Engineer: A lone phenylalanine stands among the aliphatic and polar residues of this largely helical site, on a winged helix-turn-helix transcriptional regulator from Bacilli.

Target: MKIFKCIGGCILIDFKTQLFKTMGHPTRLRILELLRTGEKTVGELQQALDIDPSSVSQQLSVMRTRQLVDARKQGTSVYYTVRDELVFDIMDIARQIFQNQISTMQSMLTEPDELL

Starting minibinder: SDEFYEWILEFIAEVLAEGRLSPEDFRRLRDAARRALRDASPEIRRRADEIFDAAWEALVSSS

Co-folded model of the target and the binder:
Amino acid sequence: MKIFKCIGGCILIDFKTQLFKTMGHPTRLRILELLRTGEKTVGELQQALDIDPSSVSQQLSVMRTRQLVDARKQGTSVYYTVRDELVFDIMDIARQIFQNQISTMQSMLTEPDELL
Amino acid sequence: SDEFYEWILEFIAEVLAEGRLSPEDFRRLRDAARRALRDASPEIRRRADEIFDAAWEALVSSS
């Protein structure tokens, strides 16, 4: 809901849509960032993301099917980890490329006189 | 596994199609992809090389 603020198909909304398409679902990217520091349970991810619990579980299911994450059981808890940390190198490079593009476009639309 | 490697191919193709890369960023992305794909089949590694070769030609042609 909060992500969808389009009143008319503006360039910023299209660019965010392409970024989400390229980087995957925005929740998946946030989950990967949380897992960078170590394994986490669904509850820990839900609390950090402050979103609907079924949405977190749904994204984890997709990420596990695509083998981006692994799950292990310990007692009654299920812990998730990133399967191959080399994915972070690719994600970090991509994020920086697109962040620079987004920042440039936002500055051009918001304060065009400052960036010459 | 093949699912992971296919995701990598899809991801880098999207970044190269949508991003504006300097030659340095191109090389960084290519090197990171090659490391992630080092254990992939020769066919997957060849597809990755084809993706980067096409993107490089487009980059050079536009300058």

Analyst: All structures and binding outcomes here are predictions, not measurements. Replacements are in the binder, and their contact partners belong to the target.

Engineer: The first round is E3G+L21P. E3 grazes target T65, R66 and Q67, while L21 rests on I97. Does this hurt predicted binding?

Analyst: No, it helps greatly, and becomes the incumbent. P21 keeps I97, binder F4 and E10 engage R66, and binder D25 hydrogen-bonds to N100. Proline may stiffen the loop, but neither replacement is isolated.

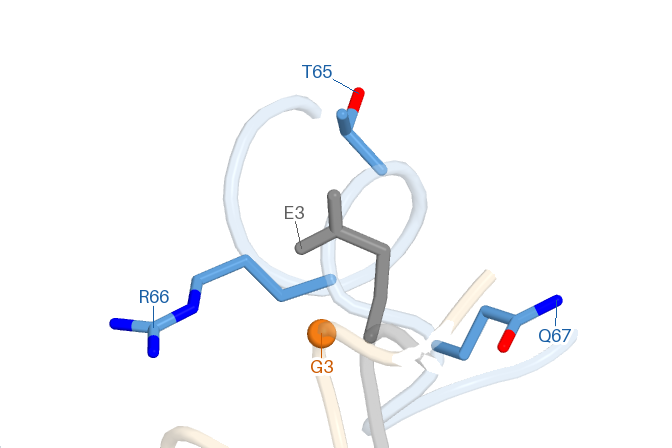
E3G near target R66 and Q67, with old side chains gray, new ones orange and target residues blue. These views use one predicted model apiece and draw its polar contacts as dashes; the text counts only contacts that most of the models share.

Engineer: What would you expect from E14D+E18R+A36L? E14 hydrogen-bonds to target T22, E18 contacts Q18 and F98, and A36 brushes L86 and I90.

Analyst: Probably stronger binding, so all three carry forward. D14 keeps T22, R18 hydrogen-bonds to Q18 and T22, and L36 covers L86, V87 and I90. These gains apparently outweigh losing binder E10's salt bridge.

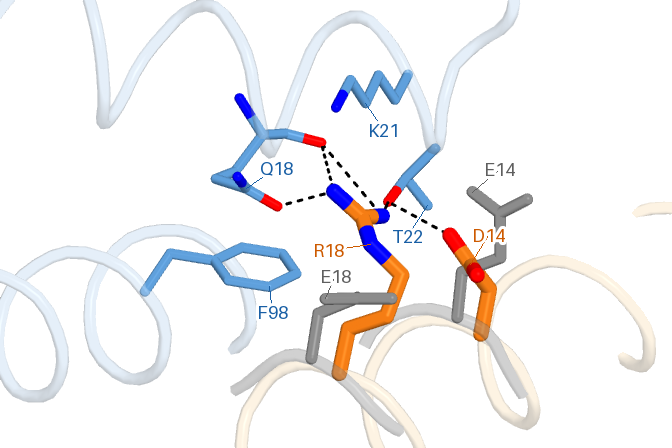
E18R+E14D near target Q18, T22 and F98.

Engineer: Classify the predicted effect of F4D+F11Y+D25N+R35V. F4 lies against target L68, F11 against M23 and I90, and D25 against I97; R35 skims D89.

Analyst: Sharply decreased binding, with no reliable placement. Putting charge against L68 may contribute.

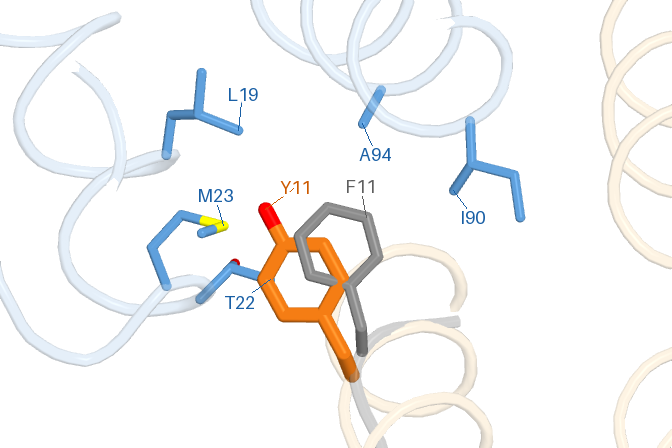
F11Y overlaid on the earlier pose, near target M23 and I90.

Engineer: Is predicted binding lower or higher after D2E+D25E+R35Y+R38S? D2 grazes target Q67, D25 bonds to N100, R35 skims D89, and R38 pairs with D84.

Analyst: Much lower. Removing a salt bridge could matter, but the complex is too uncertain to say.

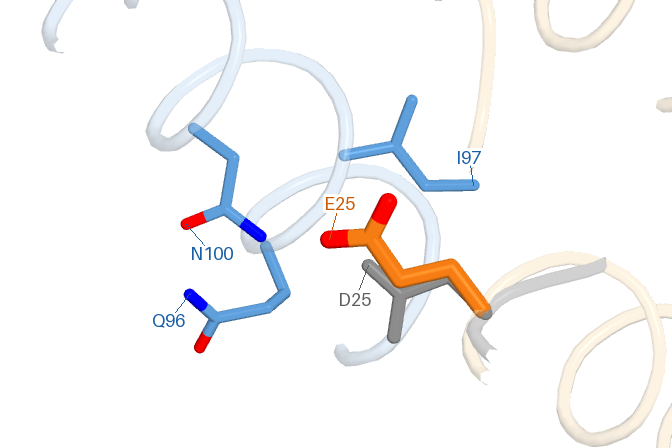
D25E overlaid on the earlier pose, near target I97 and N100.

Engineer: Does F4Y+R18Q+P21V+R38A hurt? F4 contacts target R66 and D84, R18 bonds to Q18 and T22, P21 touches I97, and R38 pairs with D84.

Analyst: Yes, predicted binding weakens. Of those contacts only I97 survives, so lost polar interactions are a plausible cause.

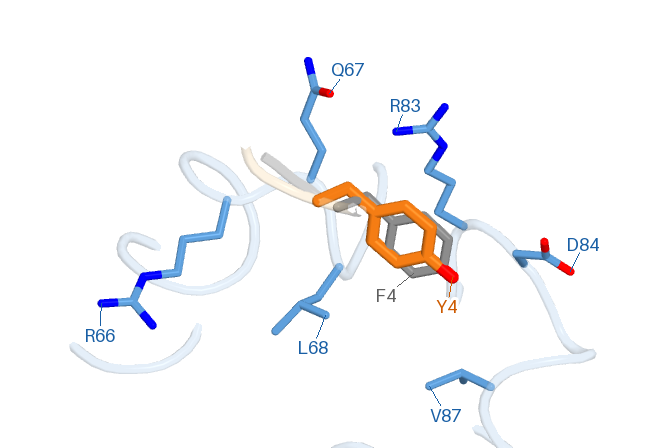
F4Y near target R66, L68 and D84.

Engineer: What should R18Y+G19I+R35I+L36Y do? R18 bonds to target T22, G19 grazes F98, R35 skims D89, and L36 covers V87.

Analyst: Probably weaken binding greatly. No dependable arrangement emerges; larger residues at binder positions 19 and 36 might crowd the interface.

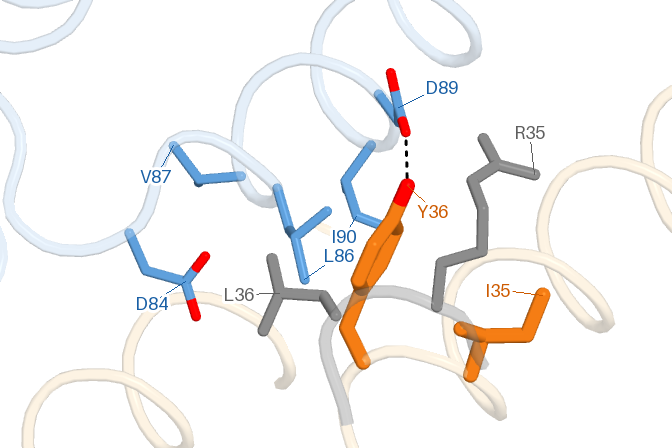
L36Y+R35I near target L86, V87 and D89.

Engineer: Classify I8V+I12L+A55G+S61A. Both isoleucines lightly touch target I90, while A55 and S61, on the third helix, make no lasting contact.

Analyst: Increased predicted binding, giving a new incumbent. The new residues contact little, but binder E10 regains R66, F11 adds M91, and L36 adds D84. The helices may settle differently, though direct contacts don't explain the gain.

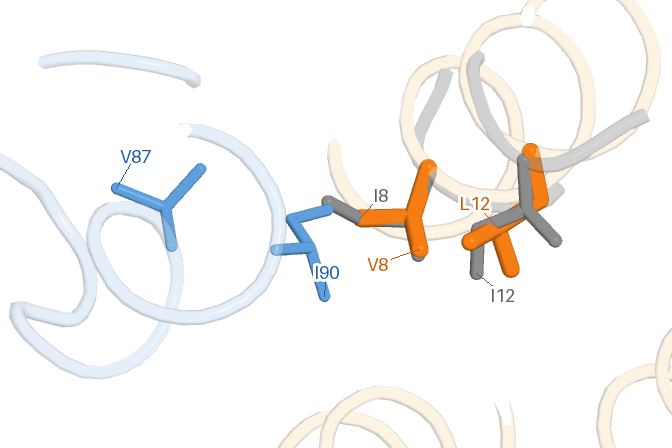
I8V+I12L near target V87 and I90.

Engineer: Is binding lower or higher with D2E+F11M+R20I+R35L? F11 nestles among target L19, M23, I90, M91 and A94; the others graze Q67, Q101 and D89.

Analyst: Much lower in the prediction, with placement unresolved. Flexible methionine may fill that hydrophobic patch less well than a ring.

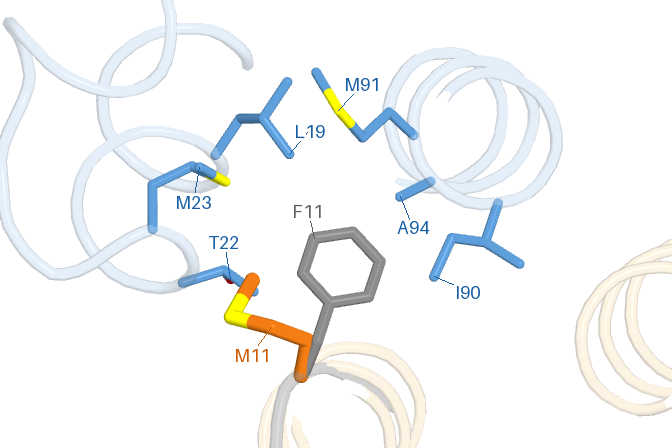
F11M overlaid on the earlier pose, near target M23, I90 and M91.

Engineer: Does F11L+R18N+R28Q+L29F hurt? F11 occupies that patch, R18 bonds to target T22, and R28 and L29 lean on I93.

Analyst: Yes, predicted binding falls steeply, leaving no trustworthy geometry. Both contacting helices change, obscuring the cause.

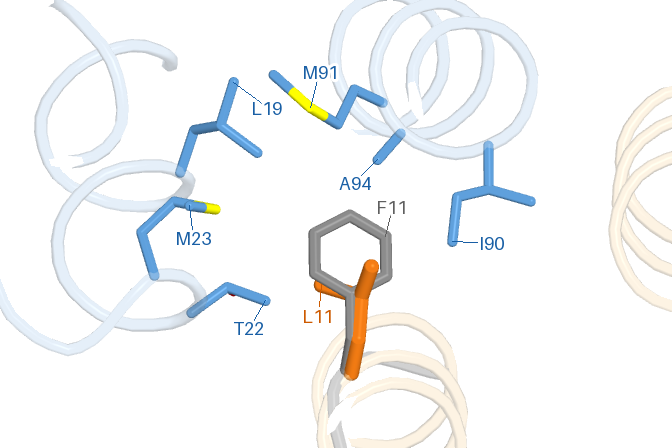
F11L overlaid on the earlier pose, near target M23 and A94.

Engineer: What do you expect from F4Q+F11Y+L29F? F4 contacts target L68 and R83, F11 reaches L19 and T22, and L29 touches I90 and I93.

Analyst: Probably weaker binding. F29 adds I97, but Q4 rests only on R66, and Y11 loses L19 and T22. Reduced first-helix packing may dominate.

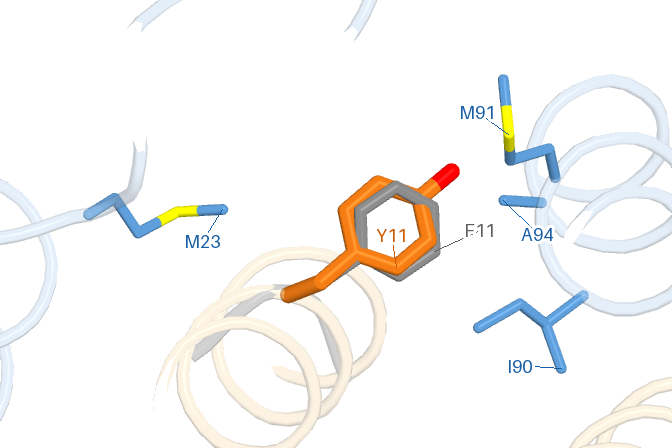
F11Y near target M23 and M91, with the old binder overlaid on the new pose.

Engineer: Classify F11L+L29M+A32G. F11 and L29 both contact target I90, which A32 just brushes.

Analyst: Greatly decreased predicted binding, without a settled pose. Leucine may underfill the patch, and glycine may loosen the second helix.

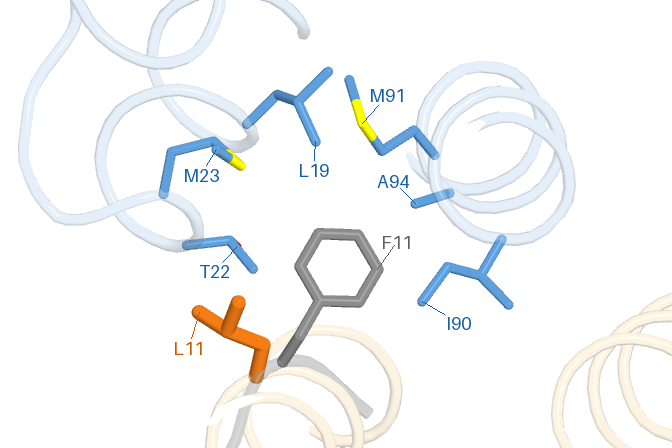
F11L overlaid on the earlier pose, near target L19 and I90.

Engineer: Does D2N+D25Q leave predicted binding lower or higher? D2 grazes target Q67; D25 contacts I97 and N100.

Analyst: Lower. Those contacts persist, but binder E10 loses R66, and R18 loses its T22 bond and approaches positively charged K21. Removing two negative charges may be unfavorable.

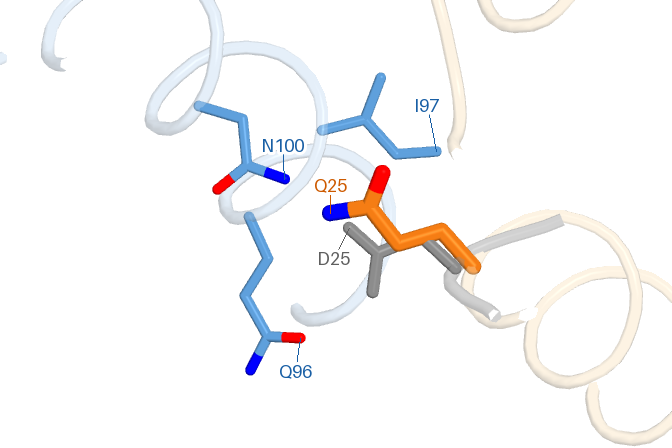
D25Q near target I97 and N100.

Engineer: Does S1L+E10I hurt? S1 brushes target Q67, and E10 forms a salt bridge with R66.

Analyst: Yes, modelled binding weakens. Isoleucine cannot pair with R66, and binder R18 loses its bonds to Q18; both losses may count.

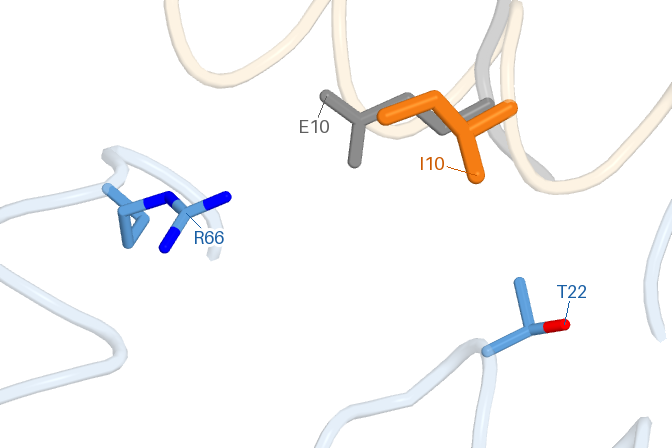
E10I near target T22 and R66.

Engineer: What should F4V+L29V+R35K do? F4 lies on target L68 and R83, L29 on I90 and I93, and R35 skims D89.

Analyst: Probably weaken binding severely. Placement is uncertain, but valines offer less reach and suit helices less well.

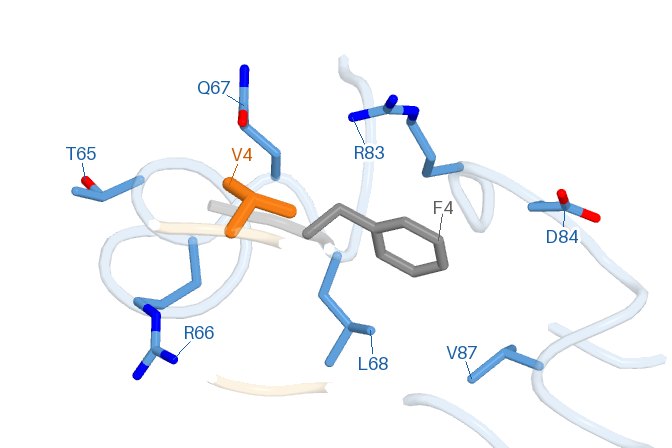
F4V overlaid on the earlier pose, near target L68 and R83.

Engineer: Classify F4Y+A32F. F4 sits against target loop residues Q67, L68, R83 and D84; A32 grazes D89, I90 and I93.

Analyst: Strongly decreased predicted binding, with no convincing complex. The added hydroxyl or the new ring may lack room.

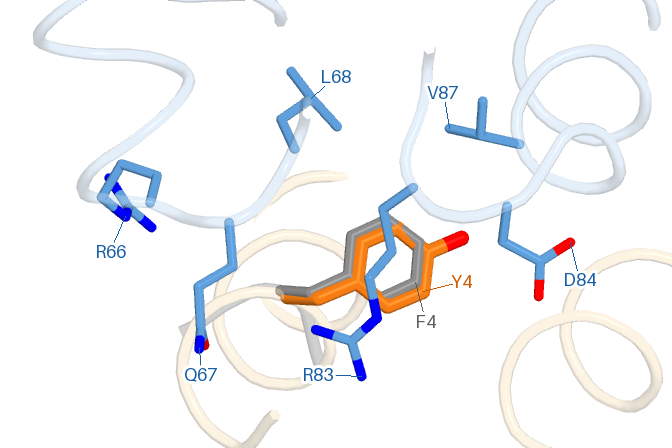
F4Y overlaid on the earlier pose, near target L68 and D84.

Engineer: Is computed binding lower or higher after D2S+R20N+A33W? The old residues lightly touch target Q67, Q101 and I90, respectively.

Analyst: Far lower. W33 presses against I90, but binder G3 loses its Q67 bond and F4 loses R83. Tryptophan's bulk may displace the helices.

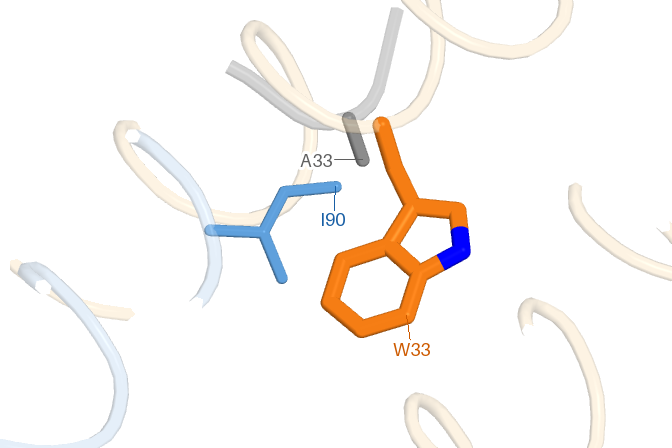
A33W near target I90.

Engineer: Does D14Y+D25T+R35V hurt? D14 hydrogen-bonds to target T22 and D25 to N100, while R35 skims L86.

Analyst: Yes, predicted binding drops heavily. Y14 reaches F15, Q18 and F98, and V35 meets L86, but both hydrogen bonds vanish. The extra packing apparently cannot compensate.

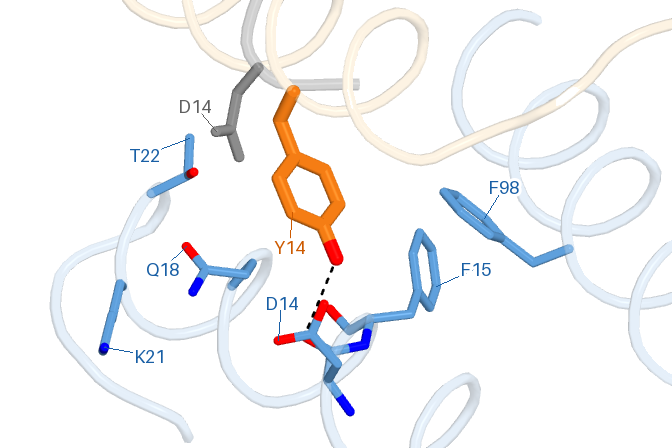
D14Y near target F15, Q18 and F98.

Engineer: What would W7S+R18Q+L36V+P42A do? W7 spans target M23, R66, L68 and V87, R18 bonds to T22, L36 reaches I90, and P42 has no steady partner.

Analyst: Probably weaken binding. S7 makes only glancing contacts, binder Q18 lacks the T22 bond, and V36 loses D84 and I90, suggesting these side chains are too short.

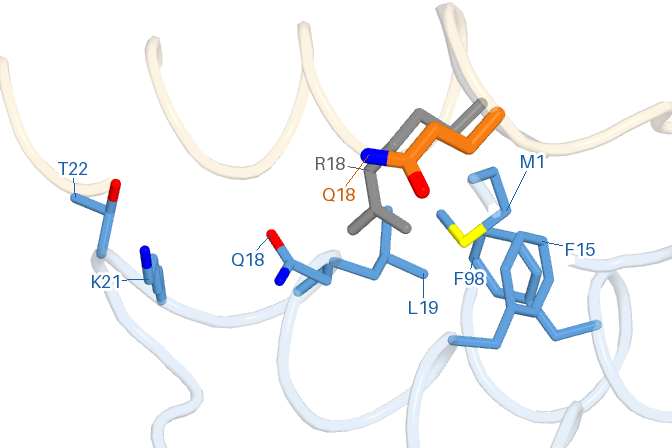
R18Q near target Q18, L19 and F98.

Engineer: Is predicted binding lower or higher after R18E+L36W? R18 bonds to target Q18 and T22; L36 covers D84, L86, V87 and I90.

Analyst: Much lower. E18 trades those bonds for a salt bridge with K21, and W36 loses D84 and V87. The new charge pair seems insufficient to offset the losses.

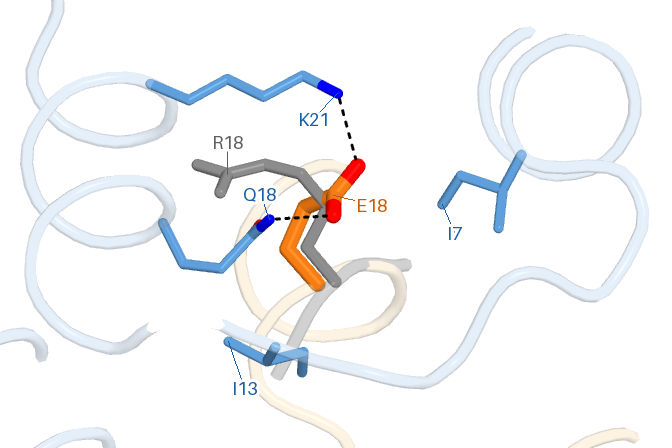
R18E near target Q18 and K21, with the old binder overlaid on the new pose.

Engineer: Which design is best overall?

Analyst: The incumbent carrying E3G+I8V+I12L+E14D+E18R+L21P+A36L+A55G+S61A. Its interface is confidently modelled, and its predicted binding far exceeds the start's.

Final sequence: SDGFYEWVLEFLADVLARGRPSPEDFRRLRDAARRLLRDASPEIRRRADEIFDAGWEALVASS

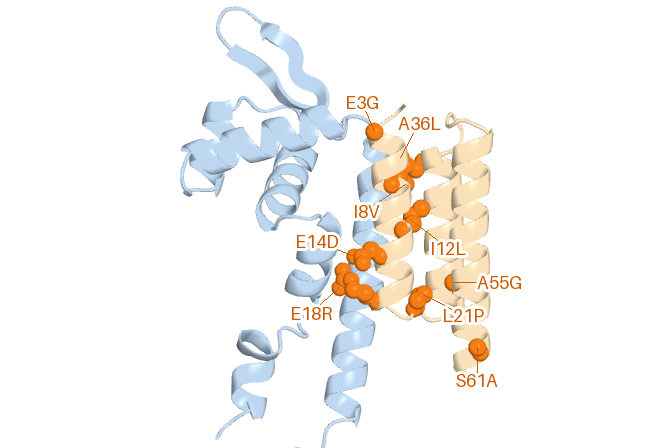
The final complex, with the target pale blue, the binder pale orange and changed side chains as orange spheres.

Engineer: What does this target want from a binder?

Analyst: The predictions favor aromatic residues along the binder's first helix: F4 against the target's loops, W7 across M23 and V87, and F11 in the patch around I90 and M91. Medium-sized hydrophobic residues extend that surface, with V15 on F98, P21 on I97, L29 on I93 and L36 on L86 and V87. Polar partners line the edge: binder E10 for R66, D14 and R18 for T22, and D25 for N100.

They disfavor replacing those aromatics, even with tyrosine, adding large rings at binder positions 32, 33 or 36, and trading edge hydrogen bonds for bulk. Because every round combines replacements, each single-position preference remains an inference.